Q: What is the target?

A: It is a DUF3800 domain-containing protein from a bacterium of the FCB group, and the sequence may be just one domain of it.

Q: Where does the binder sit, given these starting sequences?

Target: MYLMYVDESGDTGLVNSPTRYFILTGIVFHELRWTNILSDLVAFRKSLRDSKGLKLREEIHAKDFINKPGALMRIQRNDRVDILKKCIVWLNSQSDVSVFSIVVDKQGKTGDIFELAWNALIMRFENTIRYKNFPGPQNADDRGIVFSDNTDGAKLTKLIRKMRHYNTIPNTGNLYGGGYRNMRLQYLIEDPIMRDSANSLMHQIADVTAYMIRQKYEPNAYMKKKAGQTMYKKLEDVALKVASKNNDFGLVEL

Binder, a nanobody of 120 residues: QVKLQQSGGGLVQPGGSLRLSCAASESLFRGGSLGWYRQAPGNQRELVATIFGGGALDYADSVKGRFTISRDNAKNTVYLQMNNLEPGDTAVYYCNLFRLDRDMRDLDYWGQGTQVTVSS

Predicted structure:
Amino acid sequence: MYLMYVDESGDTGLVNSPTRYFILTGIVFHELRWTNILSDLVAFRKSLRDSKGLKLREEIHAKDFINKPGALMRIQRNDRVDILKKCIVWLNSQSDVSVFSIVVDKQGKTGDIFELAWNALIMRFENTIRYKNFPGPQNADDRGIVFSDNTDGAKLTKLIRKMRHYNTIPNTGNLYGGGYRNMRLQYLIEDPIMRDSANSLMHQIADVTAYMIRQKYEPNAYMKKKAGQTMYKKLEDVALKVASKNNDFGLVEL
Amino acid sequence: QVKLQQSGGGLVQPGGSLRLSCAASESLFRGGSLGWYRQAPGNQRELVATIFGGGALDYADSVKGRFTISRDNAKNTVYLQMNNLEPGDTAVYYCNLFRLDRDMRDLDYWGQGTQVTVSS
Repeated sequence: MYLMYVDESGDTGLVNSPTRYFILTGIVFHELRWTNILSDLVAFRKSLRDSKGLKLREEIHAKDFINKPGALMRIQRNDRVDILKKCIVWLNSQSDVSVFSIVVDKQGKTGDIFELAWNALIMRFENTIRYKNFPGPQNADDRGIVFSDNTDGAKLTKLIRKMRHYNTIPNTGNLYGGGYRNMRLQYLIEDPIMRDSANSLMHQIADVTAYMIRQKYEPNAYMKKKAGQTMYKKLEDVALKVASKNNDFGLVEL
Repeated sequence: QVKLQQSGGGLVQPGGSLRLSCAASESLFRGGSLGWYRQAPGNQRELVATIFGGGALDYADSVKGRFTISRDNAKNTVYLQMNNLEPGDTAVYYCNLFRLDRDMRDLDYWGQGTQVTVSS
């Protein structure tokens, strides 16, 4: 079974939104890798405690880390940026882990940004399981499960339940003579599982990853000075290349 | 009874080199994250270098470019190669191994310590 940990950067609003881009990032690995990956992540957090003074219970929330650190002001701003970079470098070192992201440019768009982004993310996850394109363990009956931040959980649950019964996809070109087909979800089990990111180290890594990917498209002034626009490139070794046509970084640009 | 066995260390002149070693059992070493710490008299213990179970490397700023952490999985041993040693590198060096077991319990072991002294 494949586990996908999802977090976001930016918001889905079209009116008076502070962000032009909405990013969803999925981190995927097989359940047979779970103990080793989690063990290594705890070791990484212990190293941040011992080198940078970040307590184990202190949440890494990338936006607040840079702009609104609160009590984390005791850690110098350059060290807070270094922590975020180290998260990306740590993630890129993992074997049998895949990372991909939906990038929504909201300019000129109408309709539901949340559903647009989540539908695309879920379909990429579903199809990658279907065609056995994830690295690491592969079993004939492997399925997937989604772990998300507890924000918007009711809306996500409704979307995934709908997609299990009715997910109309337009036919492209003349292959099917035009019209629509129903591409129901067949490989995902359960409703999305909501996790408080304060209690989920993997969601904190997903948050940092989504934030750094958004810096590629709309960097803040401080991150621009720190070359934050290019931090996404450090994920090349874990990028799910089958998810994206036009780049090697698993970025699905909508 | 000692889970991590350290070797190496000693007295060296500024600009010299030393290699520290830390060996563990295969069952403990496999999938473990290993680090080197140091403690000078009157100071807190500080992290020097880490090699994570996934293979990522990290170094304290004070040792970057001079120290190299590496692991030999066949010998279940981690090394710290210390080059261009400075008097500020004088400390007792400890290896650490961390992993979770299958029951999600912390396995957190320390070596006995090795004195490194850099003086003219």

A: It sits on a mostly helical surface, formed by the target's stretch from W34 to K52 and a neighboring patch that includes K86 and W90. Numbering runs sequentially along each chain and follows no antibody scheme. All structures and effects on binding here are computed, and none has been checked by experiment.

Each trial makes one swap in the template, meaning the best binder so far, and is compared with it.

Q: What does F52I, in CDR2, do to the binder's affinity for the target?

A: It lowers the predicted affinity sharply. The binder's F52 rests against the target's A43, F44, S47 and W90, whereas isoleucine reaches only F44. The binder's S33 and G54 also lose their hydrogen bonds to the target's D40, and a few new contacts elsewhere do not compensate. A smaller, branched side chain apparently cannot cover the patch as a flat ring does.

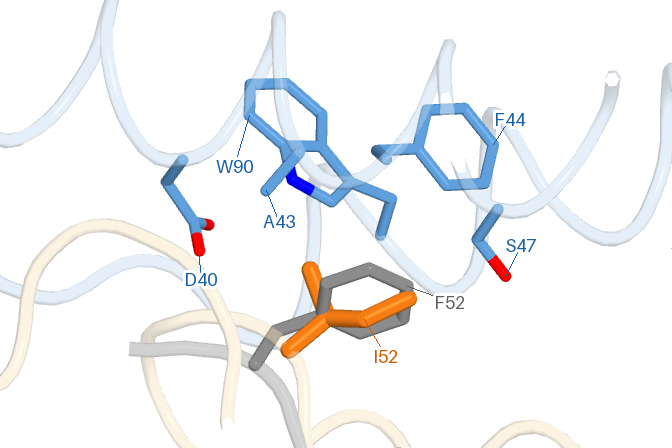
F52I is shown near the target's D40, A43, F44, S47 and W90, with the old side chain gray, the new one orange and target residues blue. The close-ups each come from a single predicted structure, whose polar contacts are dashed; the text follows the consensus of the predictions, so the two can differ.

Q: How does L100V, in CDR3, compare with the template?

A: It is predicted to underperform it. Leucine lies against the target's L38 and S39, and its backbone hydrogen-bonds to S39. Valine keeps both S39 contacts and touches V42, but gives up L38. Being one carbon shorter probably costs it that hydrophobic partner.

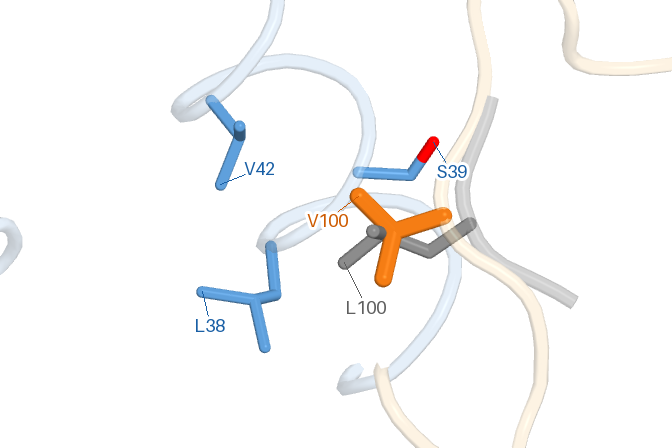
L100V is shown with the target's L38, S39 and V42.

Q: How is binding affected by F52N in this next trial?

A: Very negatively, in the prediction. The variant finds no reliable placement on the target, so its contacts cannot be read. Asparagine is small and polar, and presumably a poor substitute for a ring that nestles against the target's F44 and W90.

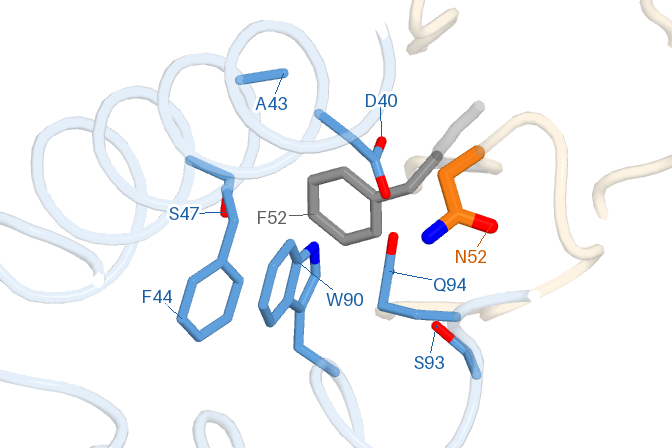
F52N is laid onto the template's pose beside the target's D40, A43, F44, S47, W90, S93 and Q94.

Q: How does F52Y look for binding?

A: Poor: predicted binding deteriorates, though less than with isoleucine or asparagine. Tyrosine keeps phenylalanine's contacts with the target's A43, F44, S47 and W90, and adds a hydrogen bond to S47. Those contacts do not explain the loss. The hydroxyl may be awkward to accommodate, or costly to pull away from water. The template keeps F52.

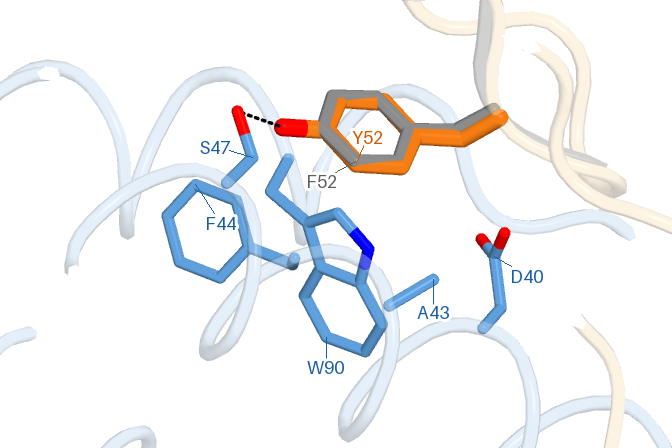
F52Y is shown with the target's D40, A43, F44, S47 and W90.

Q: Would you expect S33Q, in CDR1, to loosen the binder's hold?

A: Yes, the modeled hold loosens greatly. Serine hydrogen-bonds to the target's D40. Glutamine does too, and also presses against D40 and A43, but the binder's G54 loses its backbone bond to D40. The longer side chain may crowd a spot where CDR1 and CDR2 share the same aspartate.

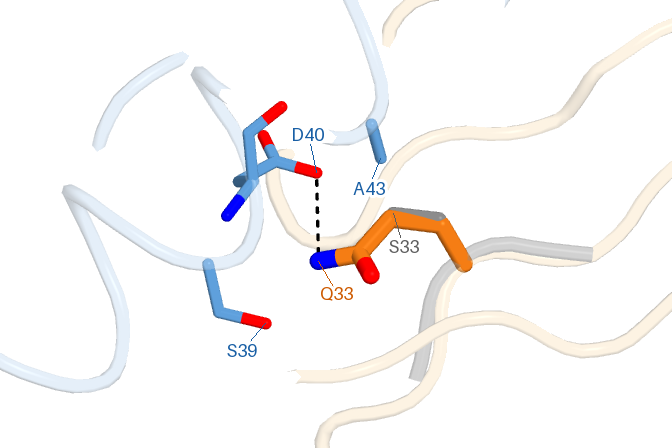
S33Q is shown with the target's S39, D40 and A43.

Q: Tell me if G54N, in CDR2, compromises binding.

A: Yes, predicted binding is badly compromised. In the template, the backbone of G54 hydrogen-bonds to the target's D40, while with asparagine no dependable binding arrangement emerges. Glycine takes little room and allows backbone angles that most residues resist, and this turn may need either property.

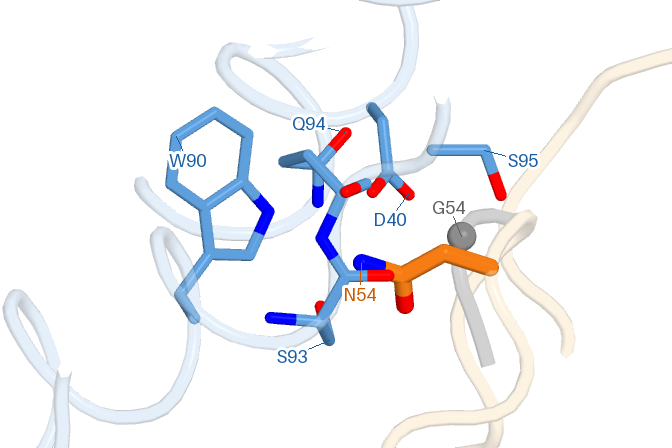
G54N is laid onto the template's pose beside the target's D40, W90, S93, Q94 and S95.

Q: What does the swap G54D do to affinity?

A: It causes a large drop in predicted affinity. Again the binder's position is too uncertain to say what replaces the backbone bond to the target's D40. A negative charge near D40 could be unwelcome, but neutral asparagine also fares very badly, so losing glycine's compactness or flexibility is the likelier shared cause.

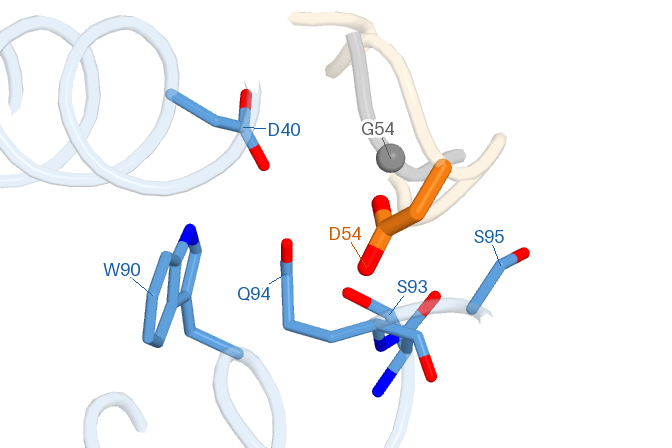
G54D is laid onto the template's pose beside the target's D40, W90, S93, Q94 and S95.

Q: Evaluate T50Y, also in CDR2, against the template.

A: It probably falls short, with weaker computed binding. Threonine only grazes the target's S47, and tyrosine makes no lasting contact at all. Meanwhile the binder's L47 loses its packing against the target's D50, and the binder's D58 its packing against the target's K86. The bulky ring seems to unsettle its neighbors without finding a partner.

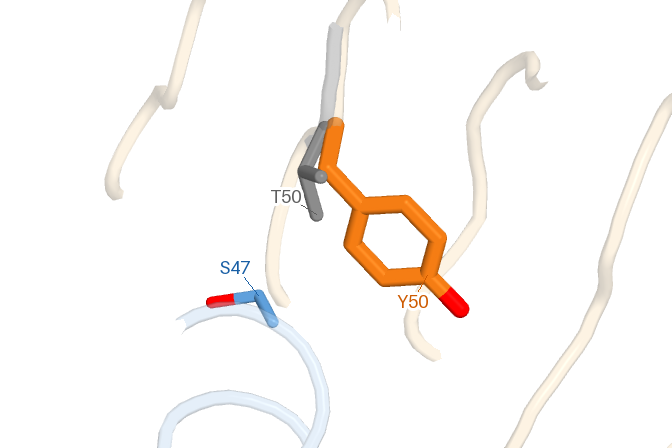
T50Y is shown with the target's S47.

Q: How is binding affected by D58N, farther along CDR2?

A: Positively, according to the prediction. Aspartate lies against the target's K86 and forms a salt bridge with it. Asparagine trades that for hydrogen bonds to the target's S47, S51 and K86, and to the backbone of S47. The binder's T50 now touches and hydrogen-bonds to S47, and its L47 meets S51.

An amide can both donate and accept hydrogen bonds, which plausibly suits this serine-rich face better than a carboxylate does. D58N is carried forward into the template.

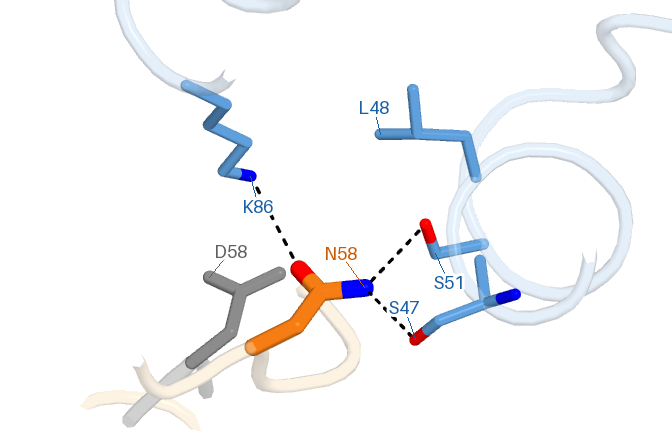
D58N is shown with the target's S47, L48, S51 and K86.

Q: How does D106E, in CDR3, look for binding?

A: Promising: predicted binding improves over the D58N template. Both aspartate and glutamate form a salt bridge with the target's K46, and elsewhere the binder's N58 loses its hydrogen bond to K86, so the contacts do not account for the gain. Glutamate's extra carbon may let it meet the lysine with less strain. The template now carries D58N/D106E.

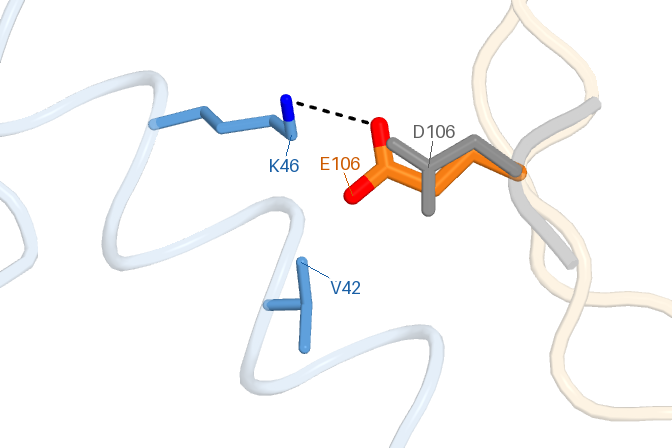
D106E is shown with the target's V42 and K46.

Q: Would you expect G53A, in CDR2, to loosen the hold in this trial?

A: No, the modeled hold is about the same. Glycine bonds to the target's D40 through its backbone, and alanine preserves that bond. There seems to be room for a methyl group, but nothing for it to gain, so the template keeps G53.

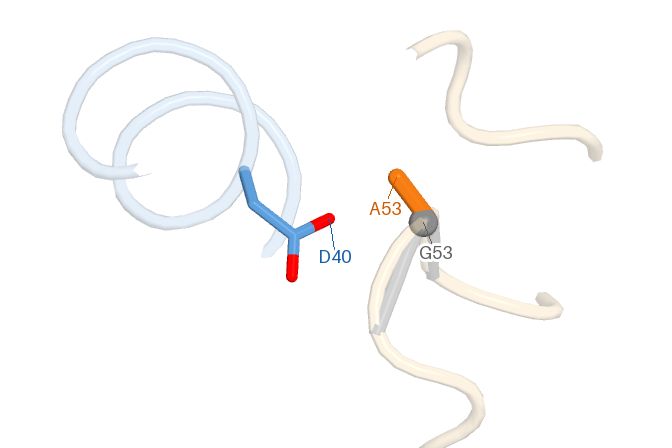
G53A is shown with the target's D40.

Q: Tell me if L100T compromises binding.

A: It does; predicted binding weakens. Threonine keeps leucine's packing and backbone bond with the target's S39 and adds a further hydrogen bond there, but it loses L38. The binder's G54 also lets go of the target's D40, while its N58 comes to rest against K86. Valine and threonine both miss L38, which suggests that leucine's hydrophobic reach is worth more than an added polar contact.

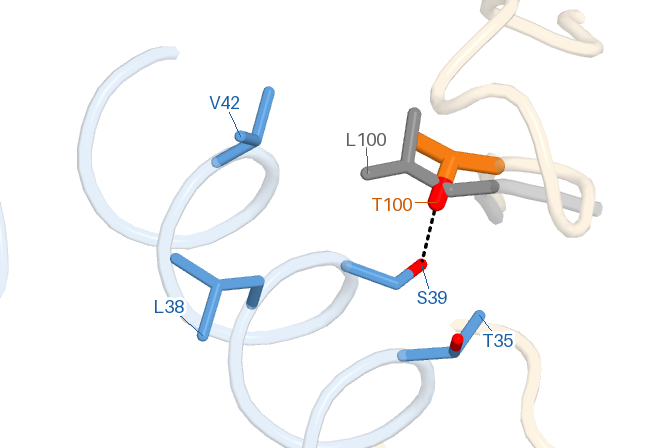
L100T is shown with the target's T35, L38, S39 and V42.

Q: What does D103G, in CDR3, do to affinity?

A: Nothing meaningful; predicted affinity holds steady. Neither aspartate nor glycine stays in touch with the target, which likely explains why removing the charge matters so little. The swap is not kept.

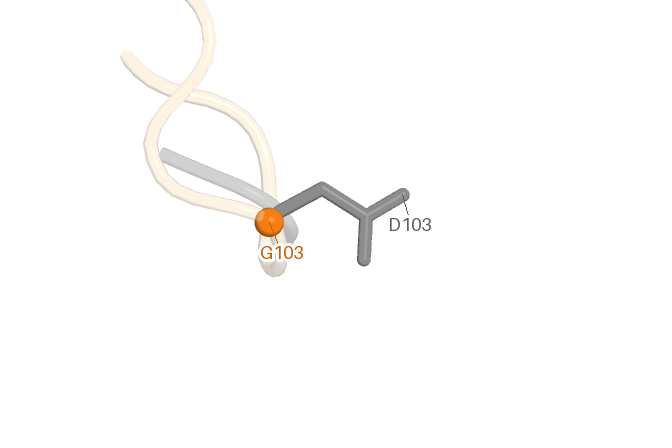
D103G is shown with no target residue close enough to draw.

Q: How does G32A, in CDR1, compare with the template?

A: It is predicted to match it roughly. Although it adjoins the binder's S33, this position makes no sustained contact with the target as either glycine or alanine. The loop appears to tolerate the methyl group, and the template is unchanged.

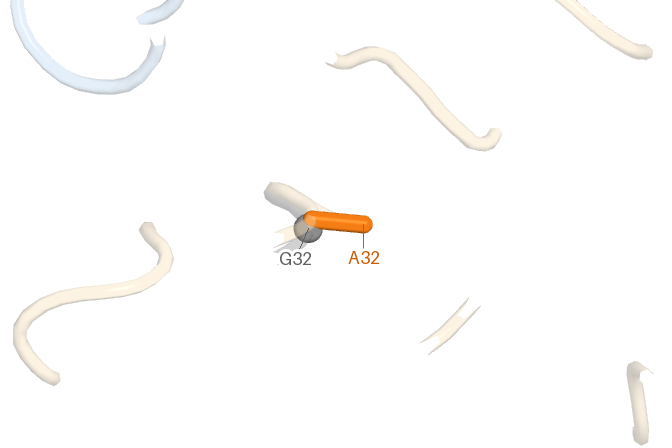
G32A is shown with no target residue near enough to draw.

Q: Which design comes out best overall?

A: The D58N/D106E design does, with a confidently modeled interface and predicted binding far better than at the start.

Its sequence is: QVKLQQSGGGLVQPGGSLRLSCAASESLFRGGSLGWYRQAPGNQRELVATIFGGGALNYADSVKGRFTISRDNAKNTVYLQMNNLEPGDTAVYYCNLFRLDRDMRELDYWGQGTQVTVSS

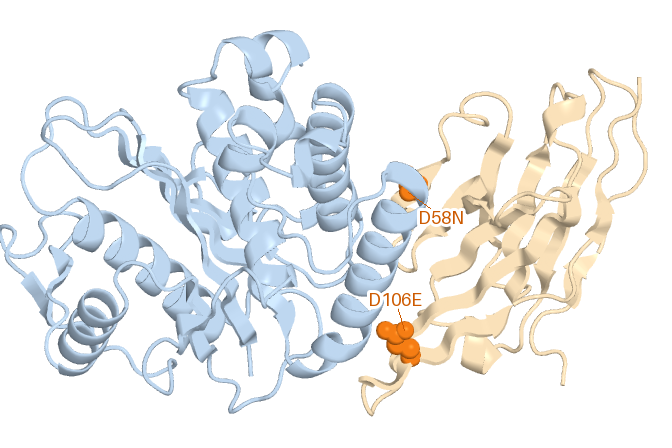
The whole final complex is shown with the target pale blue, the binder pale orange and the side chains changed by D58N/D106E as orange spheres.

Q: What does this target want from a binder?

A: The predictions favor phenylalanine at binder position 52, against the target's A43, F44, S47 and W90, and leucine at 100, long enough to reach L38. Around the target's D40 they favor small residues: serine at 33, glycine or alanine at 53, and glycine at 54. They prefer a neutral amide at 58 for the target's S47 and S51, with a compact threonine at 50 alongside, and glutamate at 106 for K46.

The modeled interface also includes binder residues that no trial varies. F98 covers the target's V42, A43 and K46, and M104 covers W34 and L38. In the framework, Y37 and L47 meet the target's D50, and D61 pairs with K52 despite lying near the like-charged D79.

The predictions argue against replacing F52, shortening L100, or adding bulk at 33, 50 or 54, while the swaps tried at 32 and 103 change little. An extra hydrogen bond is no guarantee of better predicted binding, especially when it comes at the expense of hydrophobic packing or the backbone bonds to the target's D40.